Substitutions in a nanobody against a DUF1801 protein

The target is a DUF1801 domain-containing protein from Actinomycetes: MSNEHEPDIQAWLAGLGEKQRDEAEALVALVNTADPRIQQAVKWGRITFTVENRWHDWLCGISAAKTGVRLVFHKGVLLDDPDGLLTGSARYVREIPAQRAIGHPDAIRALIHSALTHQTDMLDRP

The starting nanobody, numbered sequentially along its chain, is: QVKLEESGGGSVQTGGSLRLTCAASGRYVGFALMGWFRQAPGKEREFVSGIKYFGRPTGYADSVKGRFTISRDNAKNTVDLQMNSLKPEDTAIYYCAAKRLSYRGLKPENVDYWGQGTQVTVSS

A model of the two together, with the target as the first chain:
């Protein structure tokens, strides 16, 4: 993974408290196992993952807020989630607490694969 | 289902160099923290070096600082330990270690996966 965005990712991680940083790093490691095409950069205040430079159709991202570190799926409403891991009531975005995601690596990889199949799907559908 | 496999061990004379490689394979090999431990005969397994996902070393044992360099290649799922200026005291079995979560660092009791080990022997 050659990534001109790594200095920004390192800076983003360095701004977190120790526990949040460890969780975010574990999520980065997990996401990168799902597909060798995955690219990462800091976009819109979070570590953002996509393929084929499609940053506005990002697959997932990592947010860090006072309530915790979360794995966030852009088109989460479209994903197959048989284990019921996705949470949130936003129109499209769904999320998973970091510790929950780290504890279910096979399910997270499956969600990322589902996100790949839906990456360019239109979000204006119910 | 994860396997850590070390290679590059062997025998060298004092002052020589070796490069150890740990290759991770299996279903899910994303690790936030990887590193090396070693165990000499009659001694406890001791930390040698660790490295975070983005290639930042977490540290080196005092006895190896300046002589050993840890590096990581996430595209190949490997971690290397370049060992220069080897001494007889470096003789040990070297074990690869991996953790999915990086907090609390690498300690023998919190490692998620161990390799089988590779022998390094340094003769005087």

All structures and effects on binding described here come from computational prediction, not from measurement.

Problem: What does R104Y, in the binder's CDR3 loop, do to the starting design?

Solution: Predicted affinity is essentially unchanged, and the start remains the incumbent, the best design so far. Neither version docks reliably, so there are no contacts to compare.

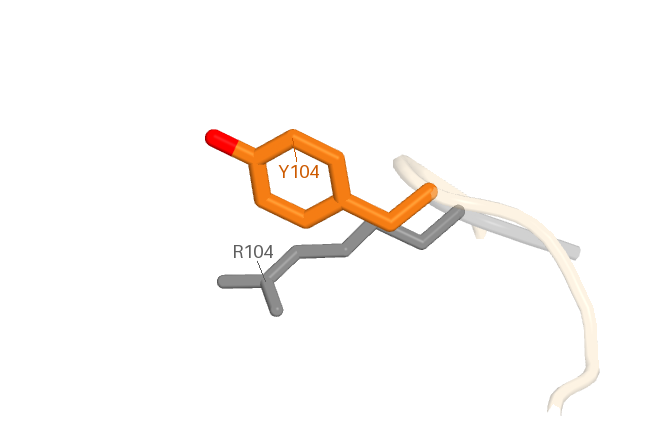
R104Y, with the old side chain gray and the new one orange; target residues, blue in close-ups, are too distant to appear. These views use one predicted model apiece and draw its polar contacts as dashes; some don't hold up in repeat predictions, and the text doesn't count them.

Problem: How does Y53H, a smaller ring in CDR2, fare?

Solution: Predicted affinity falls, so Tyr53 stays. The binder's placement remains too uncertain to show why.

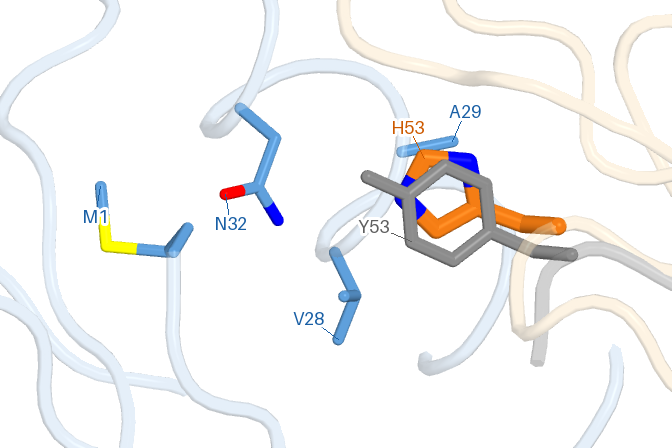
Y53H beside target Met1, Val28, Ala29 and Asn32.

Problem: What if F54I trades a CDR2 aromatic ring for a branched side chain?

Solution: The modelled interaction gets weaker, and Phe54 is kept. Both residues are hydrophobic, so shape may matter, though no dependable pose confirms this.

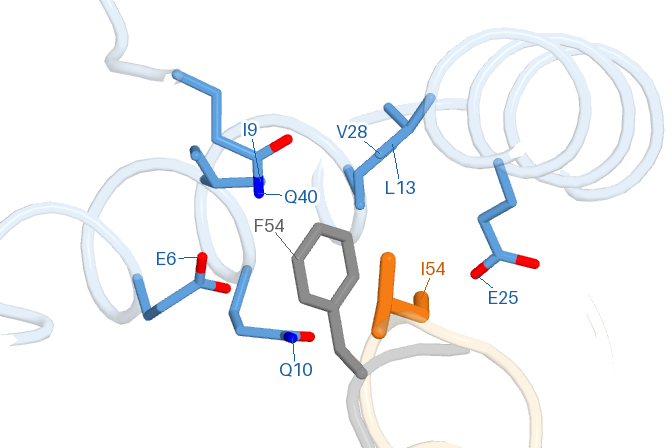
F54I among target residues including Ile9, Leu13 and Val28.

Problem: What comes of adding a side chain in CDR1 with G30L?

Solution: This design is inferior by the score and is dropped. Leucine adds bulk and restricts the backbone, but neither model is settled enough to implicate either effect.

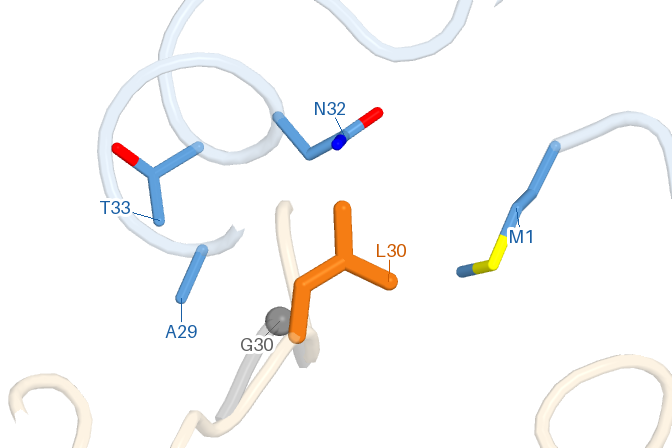
G30L near target Ala29, Asn32 and Thr33, with the old binder laid onto the new pose.

Problem: How does the binder respond to K52H in CDR2?

Solution: Predicted affinity decreases, leaving the incumbent in place. Histidine is shorter than lysine and mostly neutral, which could matter, but there are no trustworthy contacts to check.

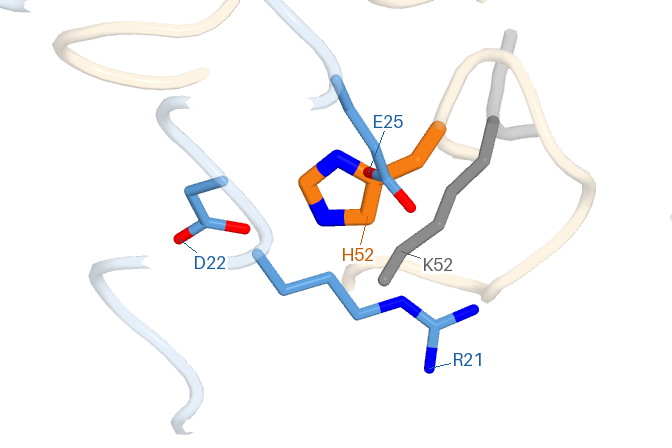
K52H beside target Arg21, Asp22 and Glu25.

Problem: What happens when Y53S keeps a hydroxyl in CDR2 but removes the ring?

Solution: Predicted affinity is lower, and tyrosine stays again. Together with histidine, this suggests a preference for the larger ring, although the docking is still unresolved.

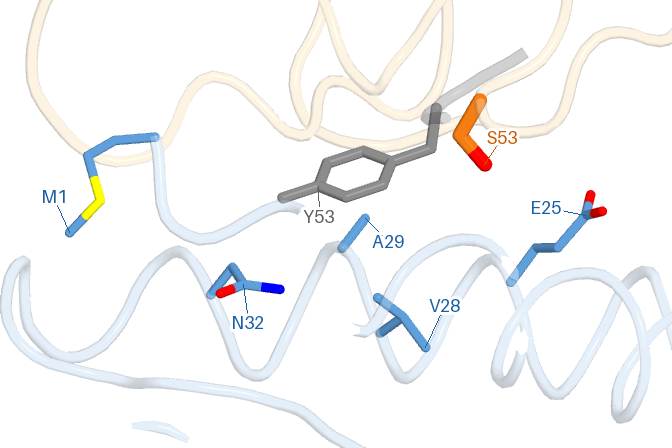
Y53S near target Glu25, Val28, Ala29 and Asn32.

Problem: What is the effect of F31N, which makes a hydrophobic CDR1 position polar?

Solution: The modelled interaction gets weaker, so Phe31 is retained. Without a credible pose, the cause is unknown.

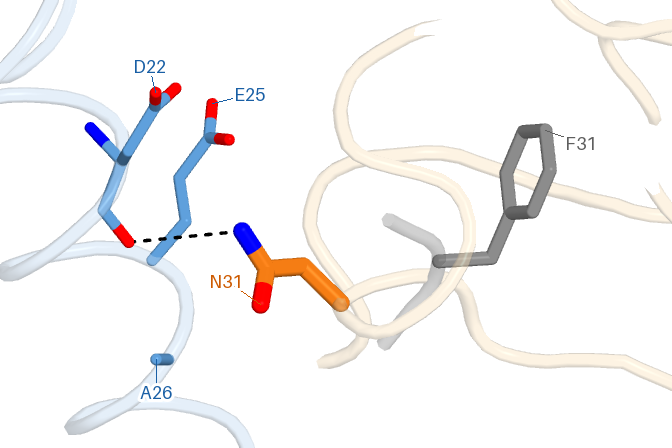
F31N near target Asp22, Glu25 and Ala26, with the old binder laid onto the new pose.

Problem: Does it matter if K52R exchanges one positive CDR2 residue for another?

Solution: Predicted affinity rises, and this design becomes the incumbent. The binder now takes a well-defined position, with Arg52 forming salt bridges to Asp22 and Glu25 on a target helix and resting against Glu25. The target's Arg21 is close by, a possible source of repulsion. Since lysine is also positive and histidine did worse, arginine's longer reach and broad guanidinium group probably make the difference.

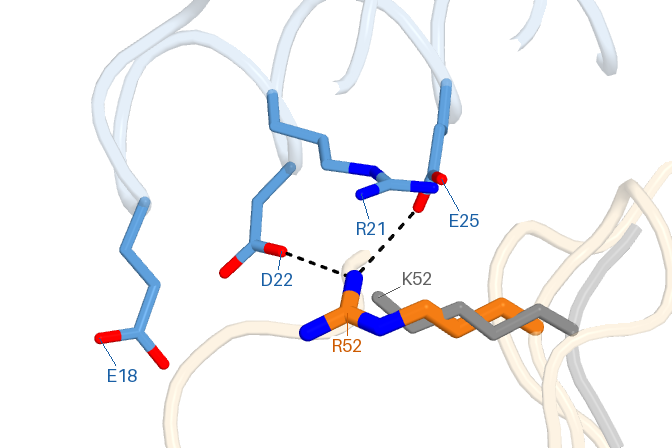
K52R beside target Glu18, Arg21, Asp22 and Glu25.

Problem: With Arg52 carried forward, what does F54M do in CDR2?

Solution: Predicted affinity decreases, and the substitution is discarded. Phe54 nestles against target Glu6, Ile9, Gln10, Leu13, Val28 and Gln40, whereas the methionine design cannot be placed reliably. As isoleucine also lost, this partly hydrophobic patch seems to prefer a flat, rigid ring.

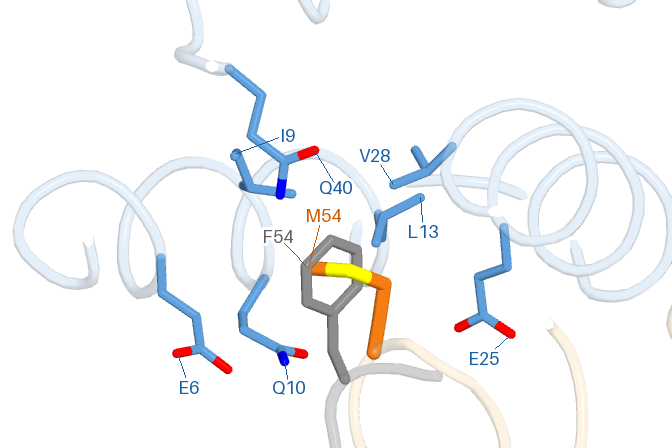
F54M among target residues including Ile9, Leu13, Val28 and Gln40.

Problem: How does L101P, which constrains the CDR3 backbone, compare?

Solution: Predicted affinity holds about level, so the incumbent stands. Leu101 touches target Ile102, while proline meets target Ala29 and Leu30 instead. Elsewhere, binder Phe54 and Arg56 gain packing against target Glu25 and Arg21 respectively, and binder Arg52 is no longer near Arg21, but binder Tyr28 loses its hydrogen bond to target Asp106. These changes may cancel out.

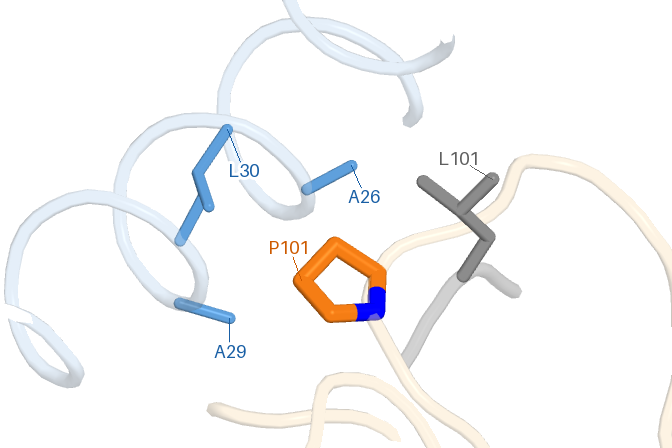
L101P near target Ala26, Ala29 and Leu30, with the old binder laid onto the new pose.

Problem: What about S102I at the neighboring CDR3 position?

Solution: Predicted affinity falls sharply, and Ser102 is kept. Serine lies against target Asp22, and with isoleucine the docking becomes uncertain. A bulky, nonpolar group plausibly fits poorly against this charged surface.

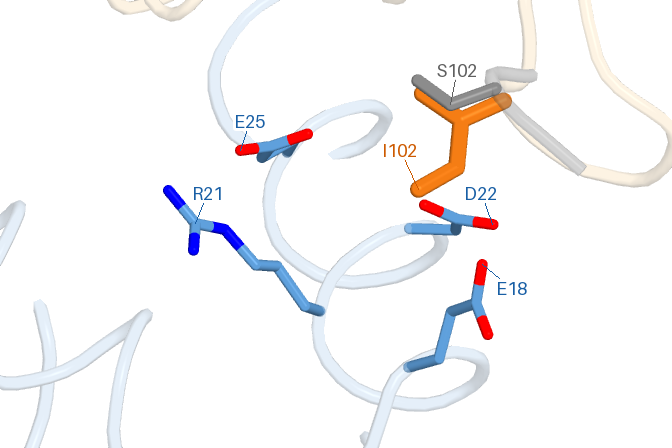
S102I near target Arg21, Asp22 and Glu25, with the variant laid onto the earlier pose.

Problem: What does an aromatic ring do in CDR3, through L101F?

Solution: The design is inferior by the score and is set aside. Leucine's contact with target Ile102 gives way to a complex with no clear arrangement. Because compact proline was tolerated, the ring may simply be too large.

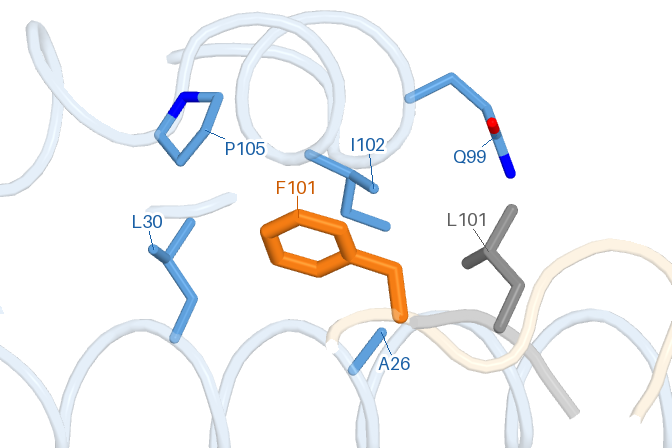
L101F among target Ala26, Leu30, Gln99, Ile102 and Pro105.

Problem: What follows when Y28L replaces a CDR1 tyrosine with leucine?

Solution: Predicted affinity increases greatly, making K52R+Y28L the incumbent. Tyr28 lay against target Pro105, Asp106 and Arg109 and hydrogen-bonded to Asp106. Leucine gives up that bond, keeps Arg109 and reaches target Thr33.

Other contacts adjust too. Binder Val29 now meets target Pro105, binder Tyr53 leans on target Asn32, and binder Arg100 hydrogen-bonds to the backbone of target Ile102. Binder Arg56 is no longer near the like-charged target Arg21, while binder Ala32 and Leu101 let go of target Ala26 and Ile102 respectively. The smaller side chain may let all three loops seat better, which would outweigh one lost hydrogen bond.

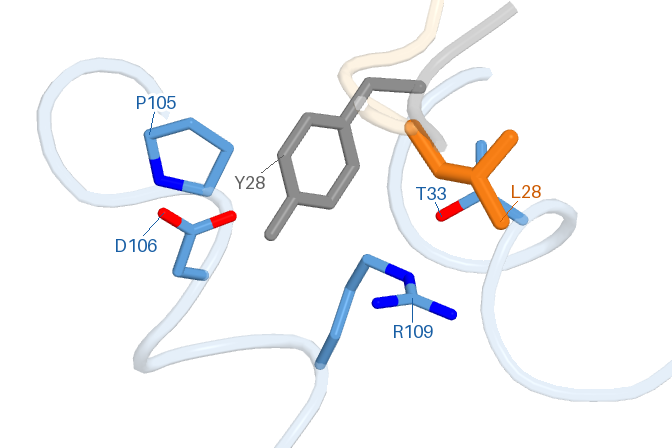
Y28L beside target Thr33, Pro105, Asp106 and Arg109.

Problem: On this incumbent, what does reversing a CDR3 charge with R100D do?

Solution: The modelled interaction gets much weaker, so Arg100 stays. Besides its hydrogen bond, arginine presses against target Ile102 and Pro105, whereas aspartate makes no lasting contact. The binder shifts and, despite some new packing, loses the salt bridge from its Arg27 to target Asp106. A short acid probably can neither reach nor donate the bond that arginine makes.

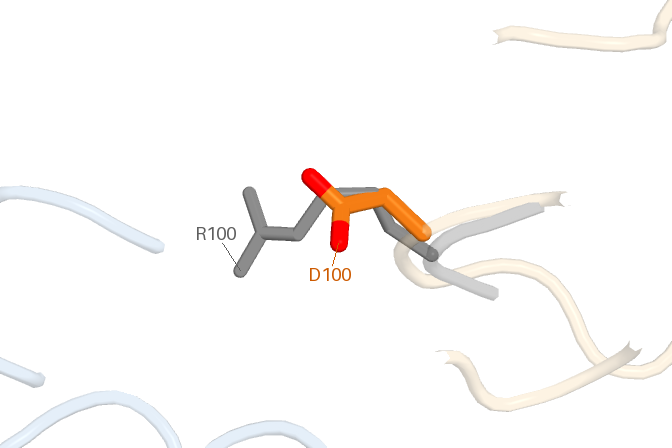
R100D, with the old binder laid onto the new pose and no target residue near enough to draw.

Problem: How does R100F, large but uncharged, fare at the same position?

Solution: Predicted affinity is far lower, and the incumbent is unchanged. Phenylalanine finds no consistent partner. In CDR1, Arg27 loses its salt bridge, and Leu28 and Val29 part from target Thr33 and Pro105 respectively. Size alone apparently cannot replace arginine.

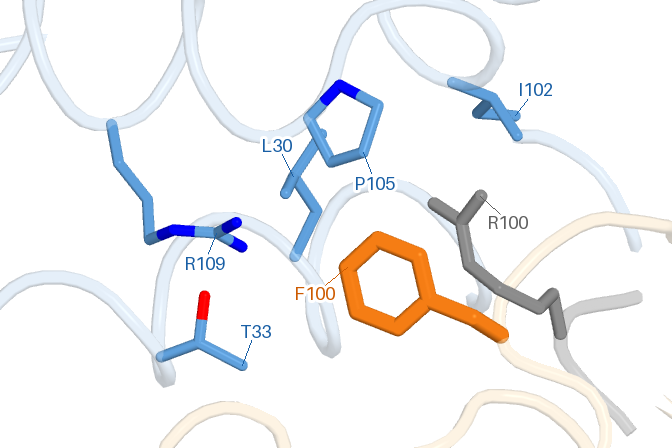
R100F near target Leu30, Thr33, Ile102, Pro105 and Arg109.

Problem: What does the aliphatic substitution R100L do there?

Solution: Predicted affinity again falls steeply, and arginine is retained. Leucine only grazes target Ala26. Binder Leu101 regains target Ile102, but binder Tyr53 loses its hydrogen bond and packing with target Asn32. None of these replacements has arginine's length or side-chain hydrogen-bond donors, which suggests that its link to the target backbone steadies the other loops.

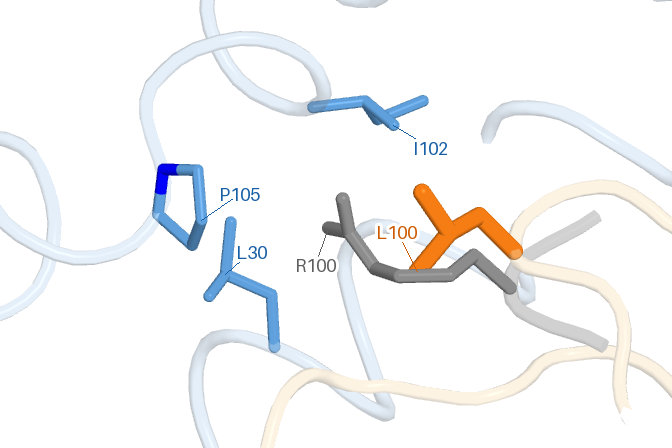
R100L near target Leu30, Ile102 and Pro105.

Problem: What happens when S102E adds a negative charge to CDR3?

Solution: The design is far inferior by the score and is dropped. In the incumbent, Ser102 hydrogen-bonds to target Glu25. Glutamate holds no stable contact, the binder moves, and several CDR1 contacts vanish. Repulsion from target Asp22 and Glu25 is a likely cause, and the isoleucine result suggests that space is also limited.

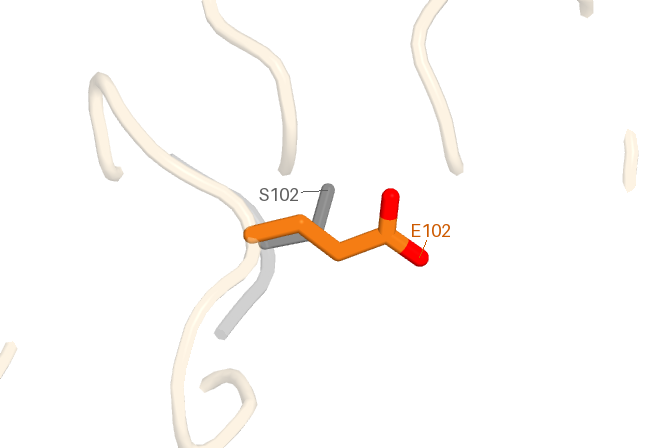
S102E, with the old binder laid onto the new pose and no target residue within drawing range.

Problem: How does G30M, a long, flexible side chain in CDR1, compare?

Solution: Predicted affinity is much lower, so Gly30 stays. Glycine just brushes target Ala29, Leu30 and Thr33, and with methionine the binder has no dependable placement. Leucine also lost here, so the loop may pass too close to the helix to admit a large side chain.

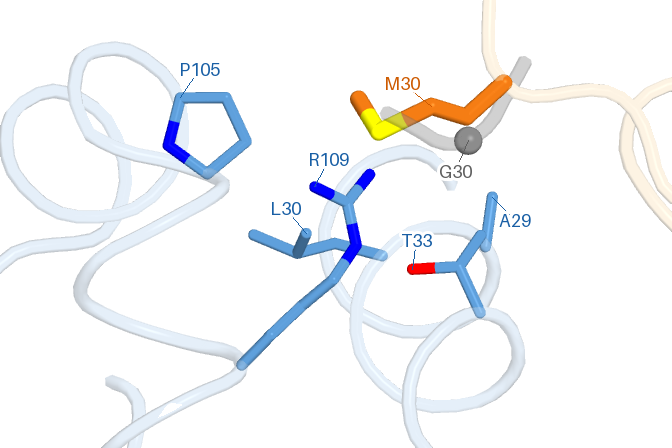
G30M near target Ala29, Leu30, Thr33, Pro105 and Arg109.

The best design overall is K52R+Y28L, with a confidently modelled interface and far higher predicted affinity than the start: QVKLEESGGGSVQTGGSLRLTCAASGRLVGFALMGWFRQAPGKEREFVSGIRYFGRPTGYADSVKGRFTISRDNAKNTVDLQMNSLKPEDTAIYYCAAKRLSYRGLKPENVDYWGQGTQVTVSS

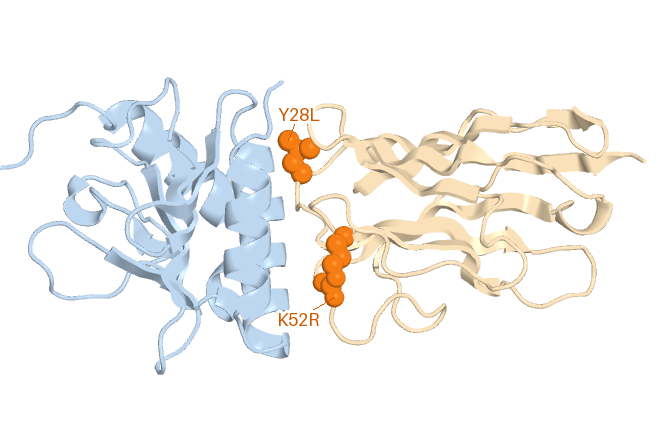
The final complex, with the target pale blue, the binder pale orange and the Y28L and K52R side chains as orange spheres.

The predictions favor a binder that meets the target's acidic Asp22 and Glu25 with a long positive side chain at position 52 and a small hydrogen-bonding one at 102. In the final model, Arg52 and Ser102 both engage target Glu25, while the backbone of binder Tyr103 bonds to target Asp22. Aromatic rings are favored in CDR2, with Phe54 on the patch around target Ile9, Leu13 and Val28, and Tyr53 against target Val28, Ala29 and Asn32.

Along the target stretch from Ile102 to Arg109, the models favor arginine at binder position 100 to bond to the backbone, and leucine over tyrosine at 28. Binder Arg27 and Val29 add a salt bridge and packing there, though neither was varied. The changes to avoid, by these predictions, are bulk at binder positions 30 and 102, negative charge at 100 or 102, hydrophobic replacements for Arg100, phenylalanine at 101, and giving up the large aromatic residues at 31, 53 and 54.